# Fitting a nanobody to a Flammeovirga lipoprotein

How does a binder cover greasy side chains when charged ones lie right beside them? That is the problem posed by this site on a lipoprotein from Flammeovirga, where β-strands mix isoleucine, leucine and valine with lysine, arginine and glutamate. Burying the first group tends to help, while burying the second is costly unless the charges find partners.

The target sequence, which may be one domain of the protein: MNCRFLFYTLLSLITISLFTTCSDDEHQMVFEKIITSEPTLVENGEIIQFVDSTVLKLNIEEEKVFGEFDWNTSNTERISGKLIGTIHDNVIKAICSYEQGGSLIREEKVIKLGKNFAHFRIGGKMKLQDGVYLYSSNDENVEYGAKIPRKF

The starting binder, a 123-residue nanobody: QVQLQESGGGLVQAGGSLRLSCTASGRTDGIFVMGWFRQAPGKDREFVAAIDWFSDITDNAGSVKGRFTISRDNAKNTVYLQMNSLKPEDTAVYYCAAEKVEPGRDLNIIIYWGQGTQVTVSS

Predicted complex (target, then binder):
Amino acid sequence: MNCRFLFYTLLSLITISLFTTCSDDEHQMVFEKIITSEPTLVENGEIIQFVDSTVLKLNIEEEKVFGEFDWNTSNTERISGKLIGTIHDNVIKAICSYEQGGSLIREEKVIKLGKNFAHFRIGGKMKLQDGVYLYSSNDENVEYGAKIPRKF
Amino acid sequence: QVQLQESGGGLVQAGGSLRLSCTASGRTDGIFVMGWFRQAPGKDREFVAAIDWFSDITDNAGSVKGRFTISRDNAKNTVYLQMNSLKPEDTAVYYCAAEKVEPGRDLNIIIYWGQGTQVTVSS
């Protein structure tokens, strides 16, 4: 357990920093990829820059996976979801739950972990089963998208 | 294993209110939806309401929309069903349900059920 003792006193002459903080995120992995366009000056004098941001946070305990997925682009509705699932042979299969257009969406995400990156399965047929969109195809021919570098 | 324990059922006059509770115990990590179903005598079990375990998004059957409100308290592993403006046709055994992801090579979703609590609405 990598806890740092951090204790603050707001009195001007004494800095005493001692309290045990144990972050629940101590073993959390964070993957982040931010893609930006060159800034563009538009006719009304504004400067616009397209941003495509992906943040994936994962906590893995034995075979269990809990996480957060945030995908924000300049052109689409932001997806901010919770992940719950399992990991086997560095492949995560999880239900991602998020709101889109006022409706709750639950869909399977397949994530392959490398040493210093993660990437999502792309493509494949899905079907609705018990309120969750699940992949219906065999995993042997799975294609993965862009690598998302690990930050922490 | 997950155990679901309902409480709060009983006899109430038409127009009255009742609040059901359901507490999950055991291996509750992996639950992602909790909700309520009901079964009246001689009828099939029917969906009543559900709530996402990670947000406040809910779904209600049309027959109870506007009268029943589902809510959650994750710290207590508990879901609540506030039932207002009760009608005799709401009389049923109310079952708590939870959907859970179980560990495994593939994504495995299991539904757990409570034993039920009787709600009786007199005219």
């Amino acid at each position: 357990m990598n806890c740092r003792f951090l204790f603050y006193t707001l009195l001007s002459l004494i800095t005493i920093s001692l309290f045990t903080t144990c972050s629940d995120d101590e073993h959390q992995m964070v993957f982040e990829k931010i893609i930006t366009s060159e800034p563009t000056l538009v006719e009304n004098g504004e400067i616009i820059q397209f941003v495509d941001s992906t943040v994936l946070k994962l906590n893995i305990e034995e075979e269990k996976v809990f996480g957060e997925f945030d995908w924000n682009t300049s052109n689409t509705e932001r997806i901010s979801g919770k992940l719950i699932g399992t990991i086997h042979d560095n492949v995560i299969k999880a239900i991602c739950s998020y709101e889109q257009g006022g409706s709750l969406i639950r869909e399977e995400k397949v994530i392959k972990l490398g040493k210093n990156f993660a990437h999502f399965r792309i493509g494949g047929k899905m079907k609705l089963q018990d309120g969750v969109y699940l992949y219906s195809s065999n995993d042997e021919n799975v294609e993965y998208g862009a690598k998302i570098p690990r930050k922490f | 294993q997950v155990q679901l324990q309902e409480s709060g059922g009983g006899l109430v006059q038409a127009g009255g209110s009742l609040r059901l509770s359901c507490t999950a115990s055991g291996r509750t990590d992996g639950i992602f939806v909790m909700g309520w179903f009901r079964q009246a005598p001689g009828k099939d079990r029917e969906f009543v309401a559900a709530i996402d375990w990670f947000s406040d998004i809910t779904d209600n059957a049309g027959s109870v929309k506007g009268r029943f409100t589902i809510s959650r308290d994750n710290a207590k592993n508990t879901v609540y069903l506030q039932m207002n403006s009760l009608k005799p046709e709401d009389t049923a055994v109310y079952y708590c349900a939870a959907e859970k992801v179980e560990p495994g090579r593939d994504l495995n979703i299991i539904i757990y059920w409570g034993q039920g609590t009787q709600v009786t609405v007199s005219s």

All structures and outcomes here are computed predictions, and none comes from an experiment. Residues are numbered sequentially along each chain, not by an antibody scheme. Each step changes the current lead, meaning the best design so far. At first that is the starting nanobody, which has no reliable placement on the target.

## Step 1: Phe32His/Ile109Met

Is it true that the Phe32His/Ile109Met variant binds more poorly than the starting design?

Yes, its predicted binding is weaker, and both changes are dropped. They put a more polar ring in the binding loop CDR1 and a more flexible side chain in CDR3. Neither design settles on the target, so no contact explains the result.

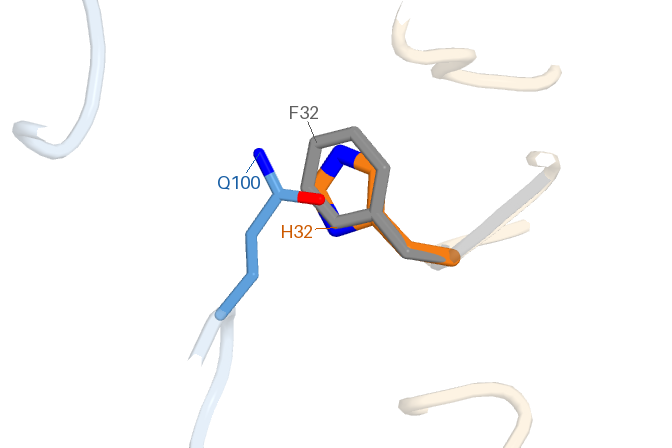
Phe32His near target Gln100, with the old binder laid onto the new pose, the old side chain gray, the new one orange and the target residue blue. Throughout, dashed lines are the polar contacts of just the one model drawn; only those that persist from model to model count as bonds in the text.

## Step 2: Ile57Leu/Glu102Tyr

Does the Ile57Leu/Glu102Tyr variant lose affinity for the target?

Yes, predicted affinity falls, so the starting design stays. One change moves a side-chain branch in CDR2, and the other trades a negative charge in CDR3 for an aromatic ring. Placement remains uncertain, and their effects cannot be separated.

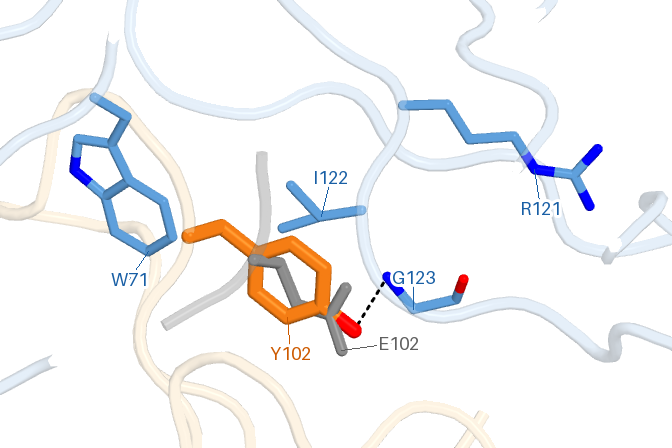
An overlay of Glu102Tyr with target Trp71, Arg121, Ile122 and Gly123.

## Step 3: Leu107Trp

If Leu107Trp goes into the binder, is the complex more or less stable?

It is predicted to be less stable, and leucine stays. Tryptophan's broad, rigid ring may be too bulky for this CDR3 position, though there are no dependable contacts to confirm that.

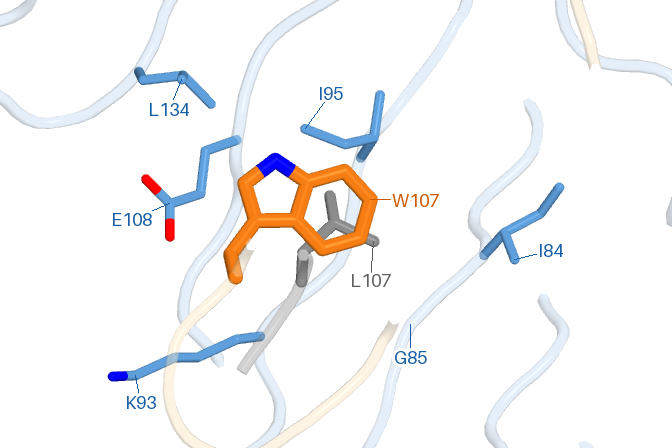
An overlay of Leu107Trp with target residues including Lys93, Ile95, Glu108 and Leu134.

## Step 4: Val33Asp/Gly104His

Is Val33Asp/Gly104His expected to enhance or reduce affinity?

It is expected to reduce it, and the pair is set aside. CDR1 acquires a charge in place of a small hydrophobic group, and CDR3 loses a flexible glycine. Either could be costly, but the binder's position is too uncertain to tell.

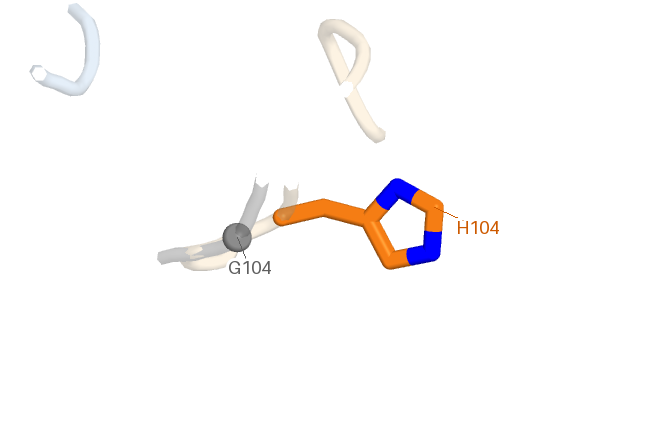
Gly104His, with no target residue close enough to be drawn.

## Step 5: Leu107Tyr

Does Leu107Tyr weaken or strengthen the binder's grip?

It weakens the predicted grip, so the starting design remains the current lead. Again there is no trustworthy interface to inspect. Since tryptophan also fares worse, this CDR3 position may be ill suited to large aromatic rings.

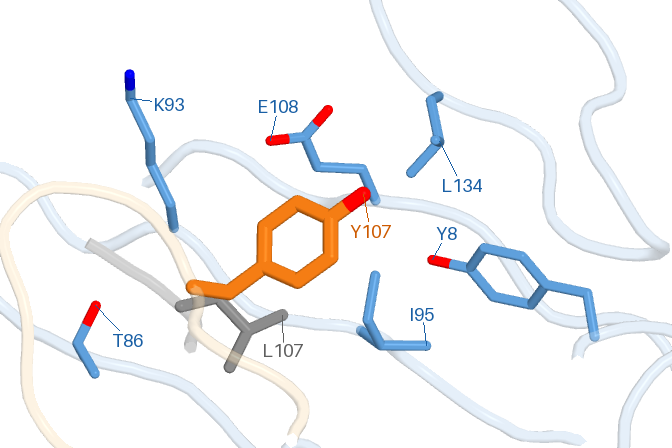
An overlay of Leu107Tyr with target residues including Thr86, Lys93, Ile95 and Glu108.

## Step 6: Arg105Lys

Would it be fair to say that the Arg105Lys variant binds more poorly than the current lead?

No, it is predicted to bind more strongly and becomes the current lead. With arginine the binder has no settled position, whereas now it docks with Lys105 of CDR3 against target His88. Both side chains are positive, so the benefit may come from lysine's slimmer tip fitting more easily beside the histidine ring.

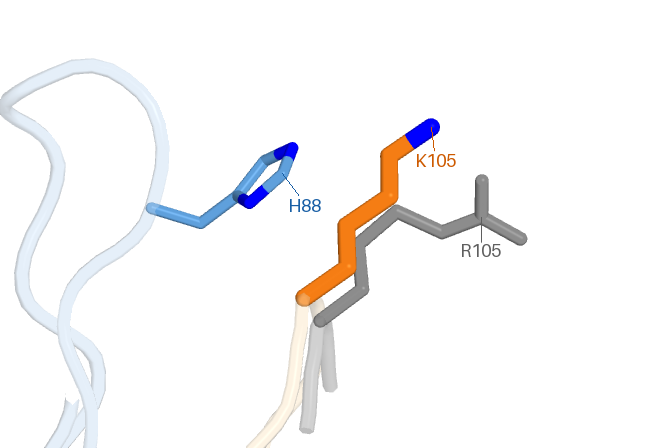
Arg105Lys beside target His88.

## Step 7: Gly30Thr

Does Gly30Thr cost the binder affinity?

No, it gains predicted affinity, and Thr30 is carried forward with Lys105. Glycine at this CDR1 position only grazes target Ile84, while threonine rests against target Lys64, Phe66 and Ile84. Its short, branched side chain probably fills space that glycine leaves empty, and it may also steady the loop.

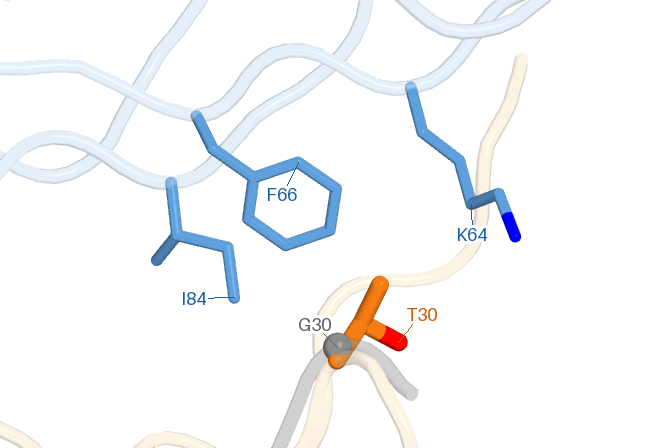
Gly30Thr with target Lys64, Phe66 and Ile84.

## Step 8: Asp29Gln

With Asp29Gln in the binder, is the complex more or less stable?

The modelled complex is less stable, so aspartate stays. Asp29 in CDR1 forms a salt bridge with target Lys64, whereas neutral glutamine merely brushes that lysine and target Phe66 and Ile84.

Elsewhere, binder Lys105 gains a backbone hydrogen bond to target Lys93, but binder Pro103 leaves target Lys64 and binder Ile111 leaves target Asp130. The lost charge pair is the likeliest cause, perhaps compounded by these shifts in CDR3.

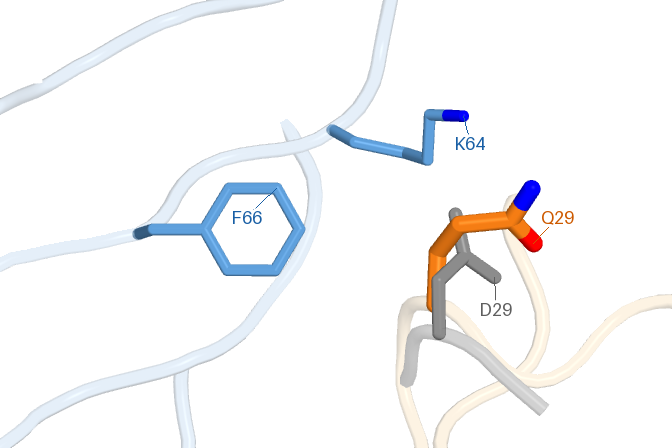
Asp29Gln with target Lys64 and Phe66.

## Step 9: Ile109Met/Ile111Leu

Should Ile109Met/Ile111Leu be expected to raise or lower affinity?

It is expected to lower it greatly, and both isoleucines stay. In the current lead's CDR3, Ile109 lies on a hydrophobic patch of target Ile95, Val132 and Leu134, and Ile111 touches target Asp130. The variant can no longer be placed reliably. Both replacements are still hydrophobic, which suggests that shape matters here, but neither can be blamed alone.

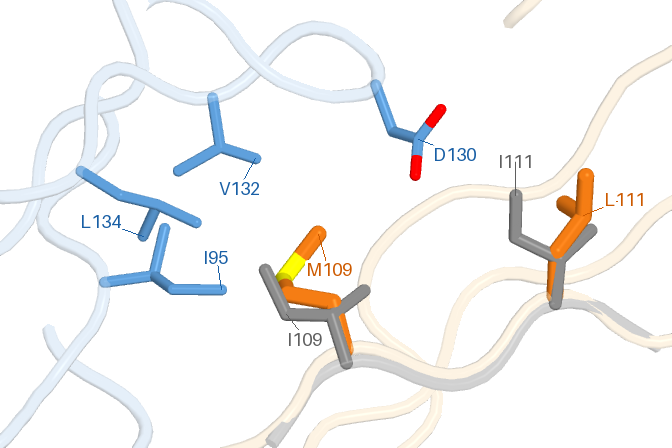
An overlay of Ile109Met/Ile111Leu with target Ile95, Asp130, Val132 and Leu134.

## Step 10: Glu99Ser

Does Glu99Ser loosen or tighten the binder's hold?

It loosens the predicted hold sharply and is discarded. The binder's Glu99, in CDR3, sits near the like charge of target Asp130, while serine makes no consistent contact with the target. Removing a repulsion ought to help, so the contacts do not explain this loss. The glutamate may support the loop's shape or the wider balance of charge.

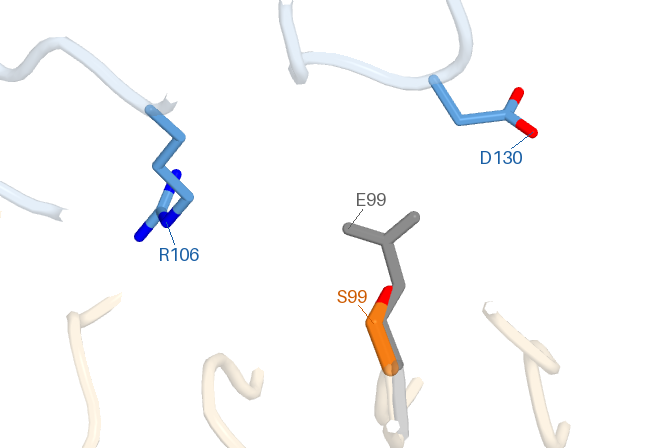
The binder's Glu99Ser with target Arg106 and Asp130.

## Step 11: Val101Met

Is it the case that the Val101Met variant binds more poorly than the current lead?

Yes, predicted binding is far poorer, and valine stays. Val101 in CDR3 nestles against target Gly85 and Ile95, but with methionine the binder loses its defined position. Packing against a glycine means lying close to the target's backbone, where a longer side chain probably has too little room.

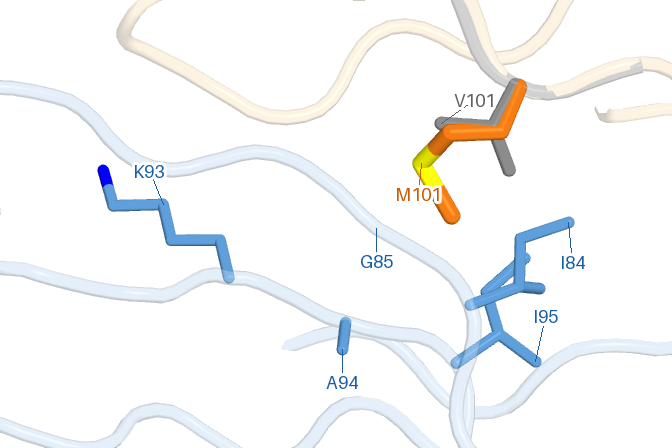
An overlay of Val101Met with target residues including Ile84, Gly85 and Ile95.

## Step 12: Phe54Tyr/Val101Met

Does the Phe54Tyr/Val101Met variant give up affinity?

Yes, the predicted loss is large, and neither change is kept. In the current lead, Phe54 of CDR2 lies against target Lys82 and Ile84, and binder Val101 against target Gly85 and Ile95. The variant has no dependable placement. Val101Met does similar damage by itself, so this step says little about adding a hydroxyl at position 54.

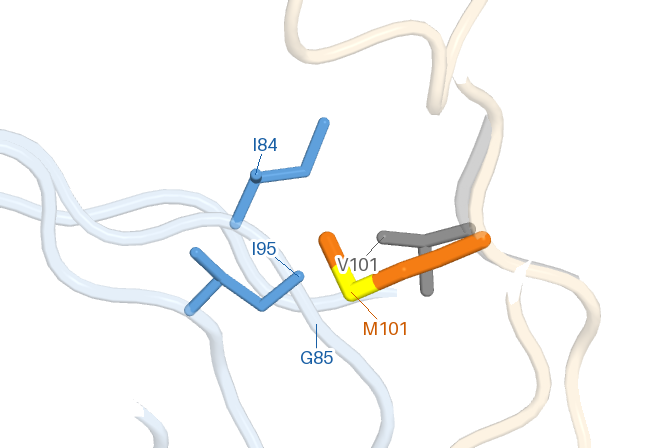
Val101Met with target Ile84, Gly85 and Ile95.

## Step 13: Ile57His

If the binder takes on Ile57His, does the complex become more or less stable?

It is predicted to become more stable, making this variant the current lead. Ile57 in CDR2 touches target Glu99 and Leu104. Histidine keeps the leucine contact and meets target Ser103 in place of the glutamate. A polar ring may suit that spot, although so modest a shift does not clearly explain the gain.

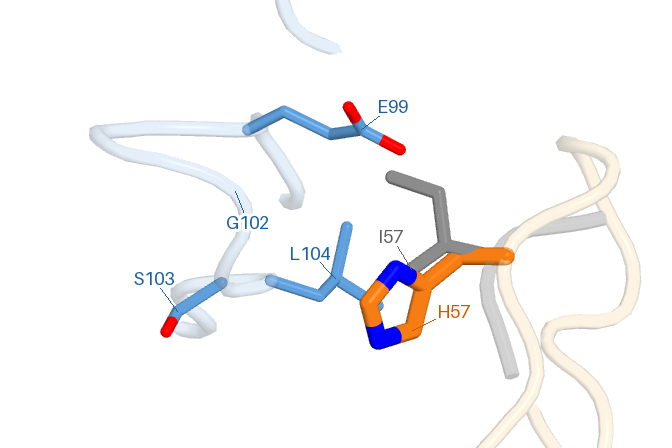
Ile57His with target Glu99, Gly102, Ser103 and Leu104.

## Step 14: Thr30Tyr

Is Thr30Tyr expected to be affinity-enhancing or affinity-reducing?

It is expected to be strongly reducing, so threonine stays in CDR1. Tyrosine still reaches target Lys64 and Ile84 but exchanges target Phe66 for Thr86. In CDR3, Val101 also loses target Gly85 and Pro103 loses target Lys64. The large ring probably pushes that loop aside, implying a space that holds more than glycine but less than tyrosine.

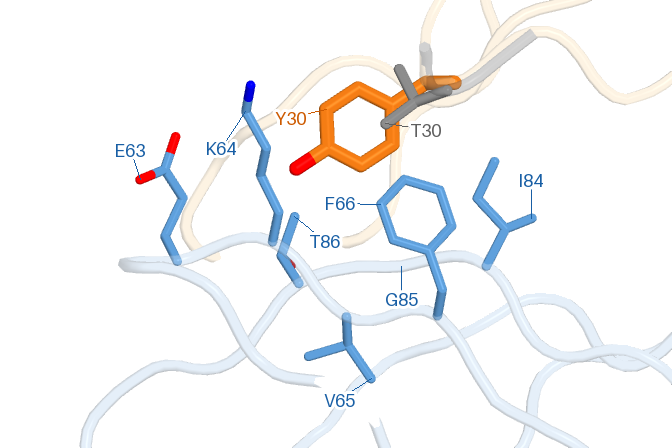
Thr30Tyr with target residues including Lys64, Phe66, Ile84 and Thr86.

## Step 15: Leu107Ile

Is the binder's grip weakened or strengthened by Leu107Ile?

The computed grip is weakened, and leucine stays. Leu107 in CDR3 sits among target Lys93, Ala94, Ile95 and Glu108. Isoleucine keeps these neighbours and adds target Leu134, but binder Val101 parts from target Gly85 and binder Glu99 moves away from target Asp130. Branching closer to the backbone may shift the loop, costing more than the added contact returns.

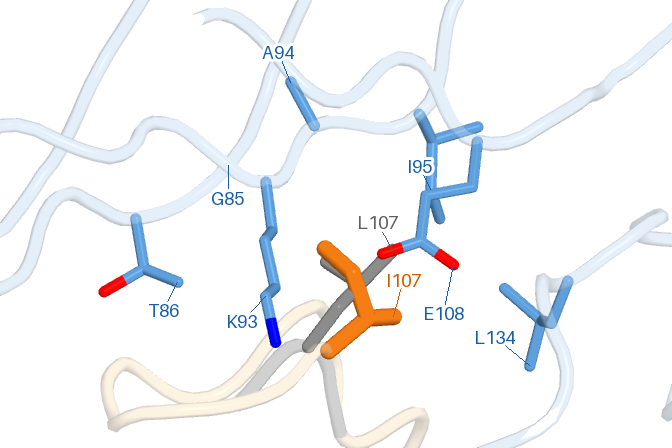
Leu107Ile with target residues including Lys93, Ala94, Ile95, Glu108 and Leu134.

## Step 16: Phe54Leu/His57Leu

Is it true that the Phe54Leu/His57Leu variant binds less well than the current lead?

No, it is predicted to bind more strongly, and both CDR2 changes are kept. Like phenylalanine, Leu54 touches target Lys82 and Ile84, but it also reaches target Leu83, Ile95 and Ser97. Leu57 stays on target Leu104 and trades target Ser103 for Glu99. Binder Asp52 gains a hydrogen bond to target Ser97, while binder Val101 loses target Ile95.

The smaller residue at 54 may let CDR2 settle closer to the strands, but neither change is tested alone, so the credit belongs to the pair.

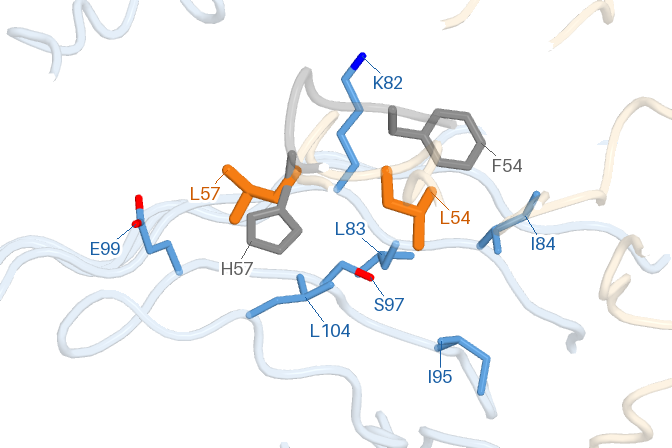
Phe54Leu/His57Leu with target Lys82, Leu83, Ile84, Ile95, Ser97, Glu99 and Leu104.

## Which design comes out best?

The design from step 16 is best overall, with far better predicted binding than the start and a confidently modelled interface. It differs from the starting nanobody by Gly30Thr/Phe54Leu/Ile57Leu/Arg105Lys.

Its sequence: QVQLQESGGGLVQAGGSLRLSCTASGRTDTIFVMGWFRQAPGKDREFVAAIDWLSDLTDNAGSVKGRFTISRDNAKNTVYLQMNSLKPEDTAVYYCAAEKVEPGKDLNIIIYWGQGTQVTVSS

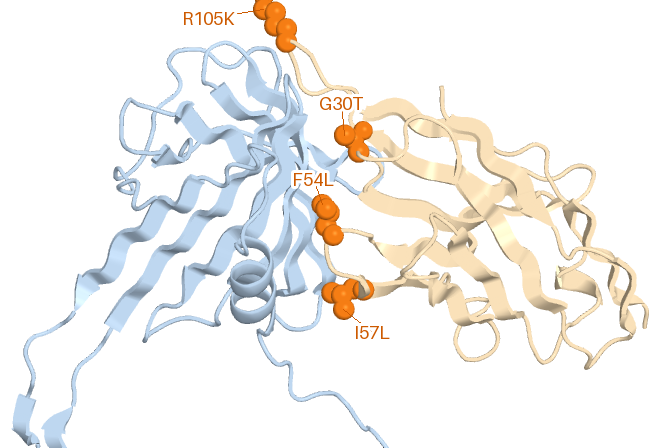
The whole final complex, with the target pale blue, the binder pale orange and the side chains that differ from the start as orange spheres.

## What does this target want from a binder?

The predictions favor compact side chains fitted closely to the target's strands. In CDR1, that means a small threonine at 30, next to Phe32, which covers target Ile84, Ile95, Arg106 and Val132. In CDR2, leucines at 54 and 57 do well together, and histidine is also an option at 57. In CDR3, the favored arrangement has Val101 over target Gly85, with Leu107 and Ile109 around target Ile95.

Charged residues complete the modelled interface. Binder Asp29, Asp52 and Asp106 pair with target Lys64, Arg106 and Lys93 respectively, although only the first pair is probed by a change. At binder position 105, beside target His88, lysine is favored over arginine.

The predictions argue against tyrosine at binder position 30, methionine at 101, and tryptophan, tyrosine or isoleucine at 107. They also disfavor the combined Ile109Met/Ile111Leu change and the neutral replacements tried for binder Asp29 and Glu99, even though that glutamate lies near a like charge. On this surface, shape and well-placed charge appear to count for more than added bulk.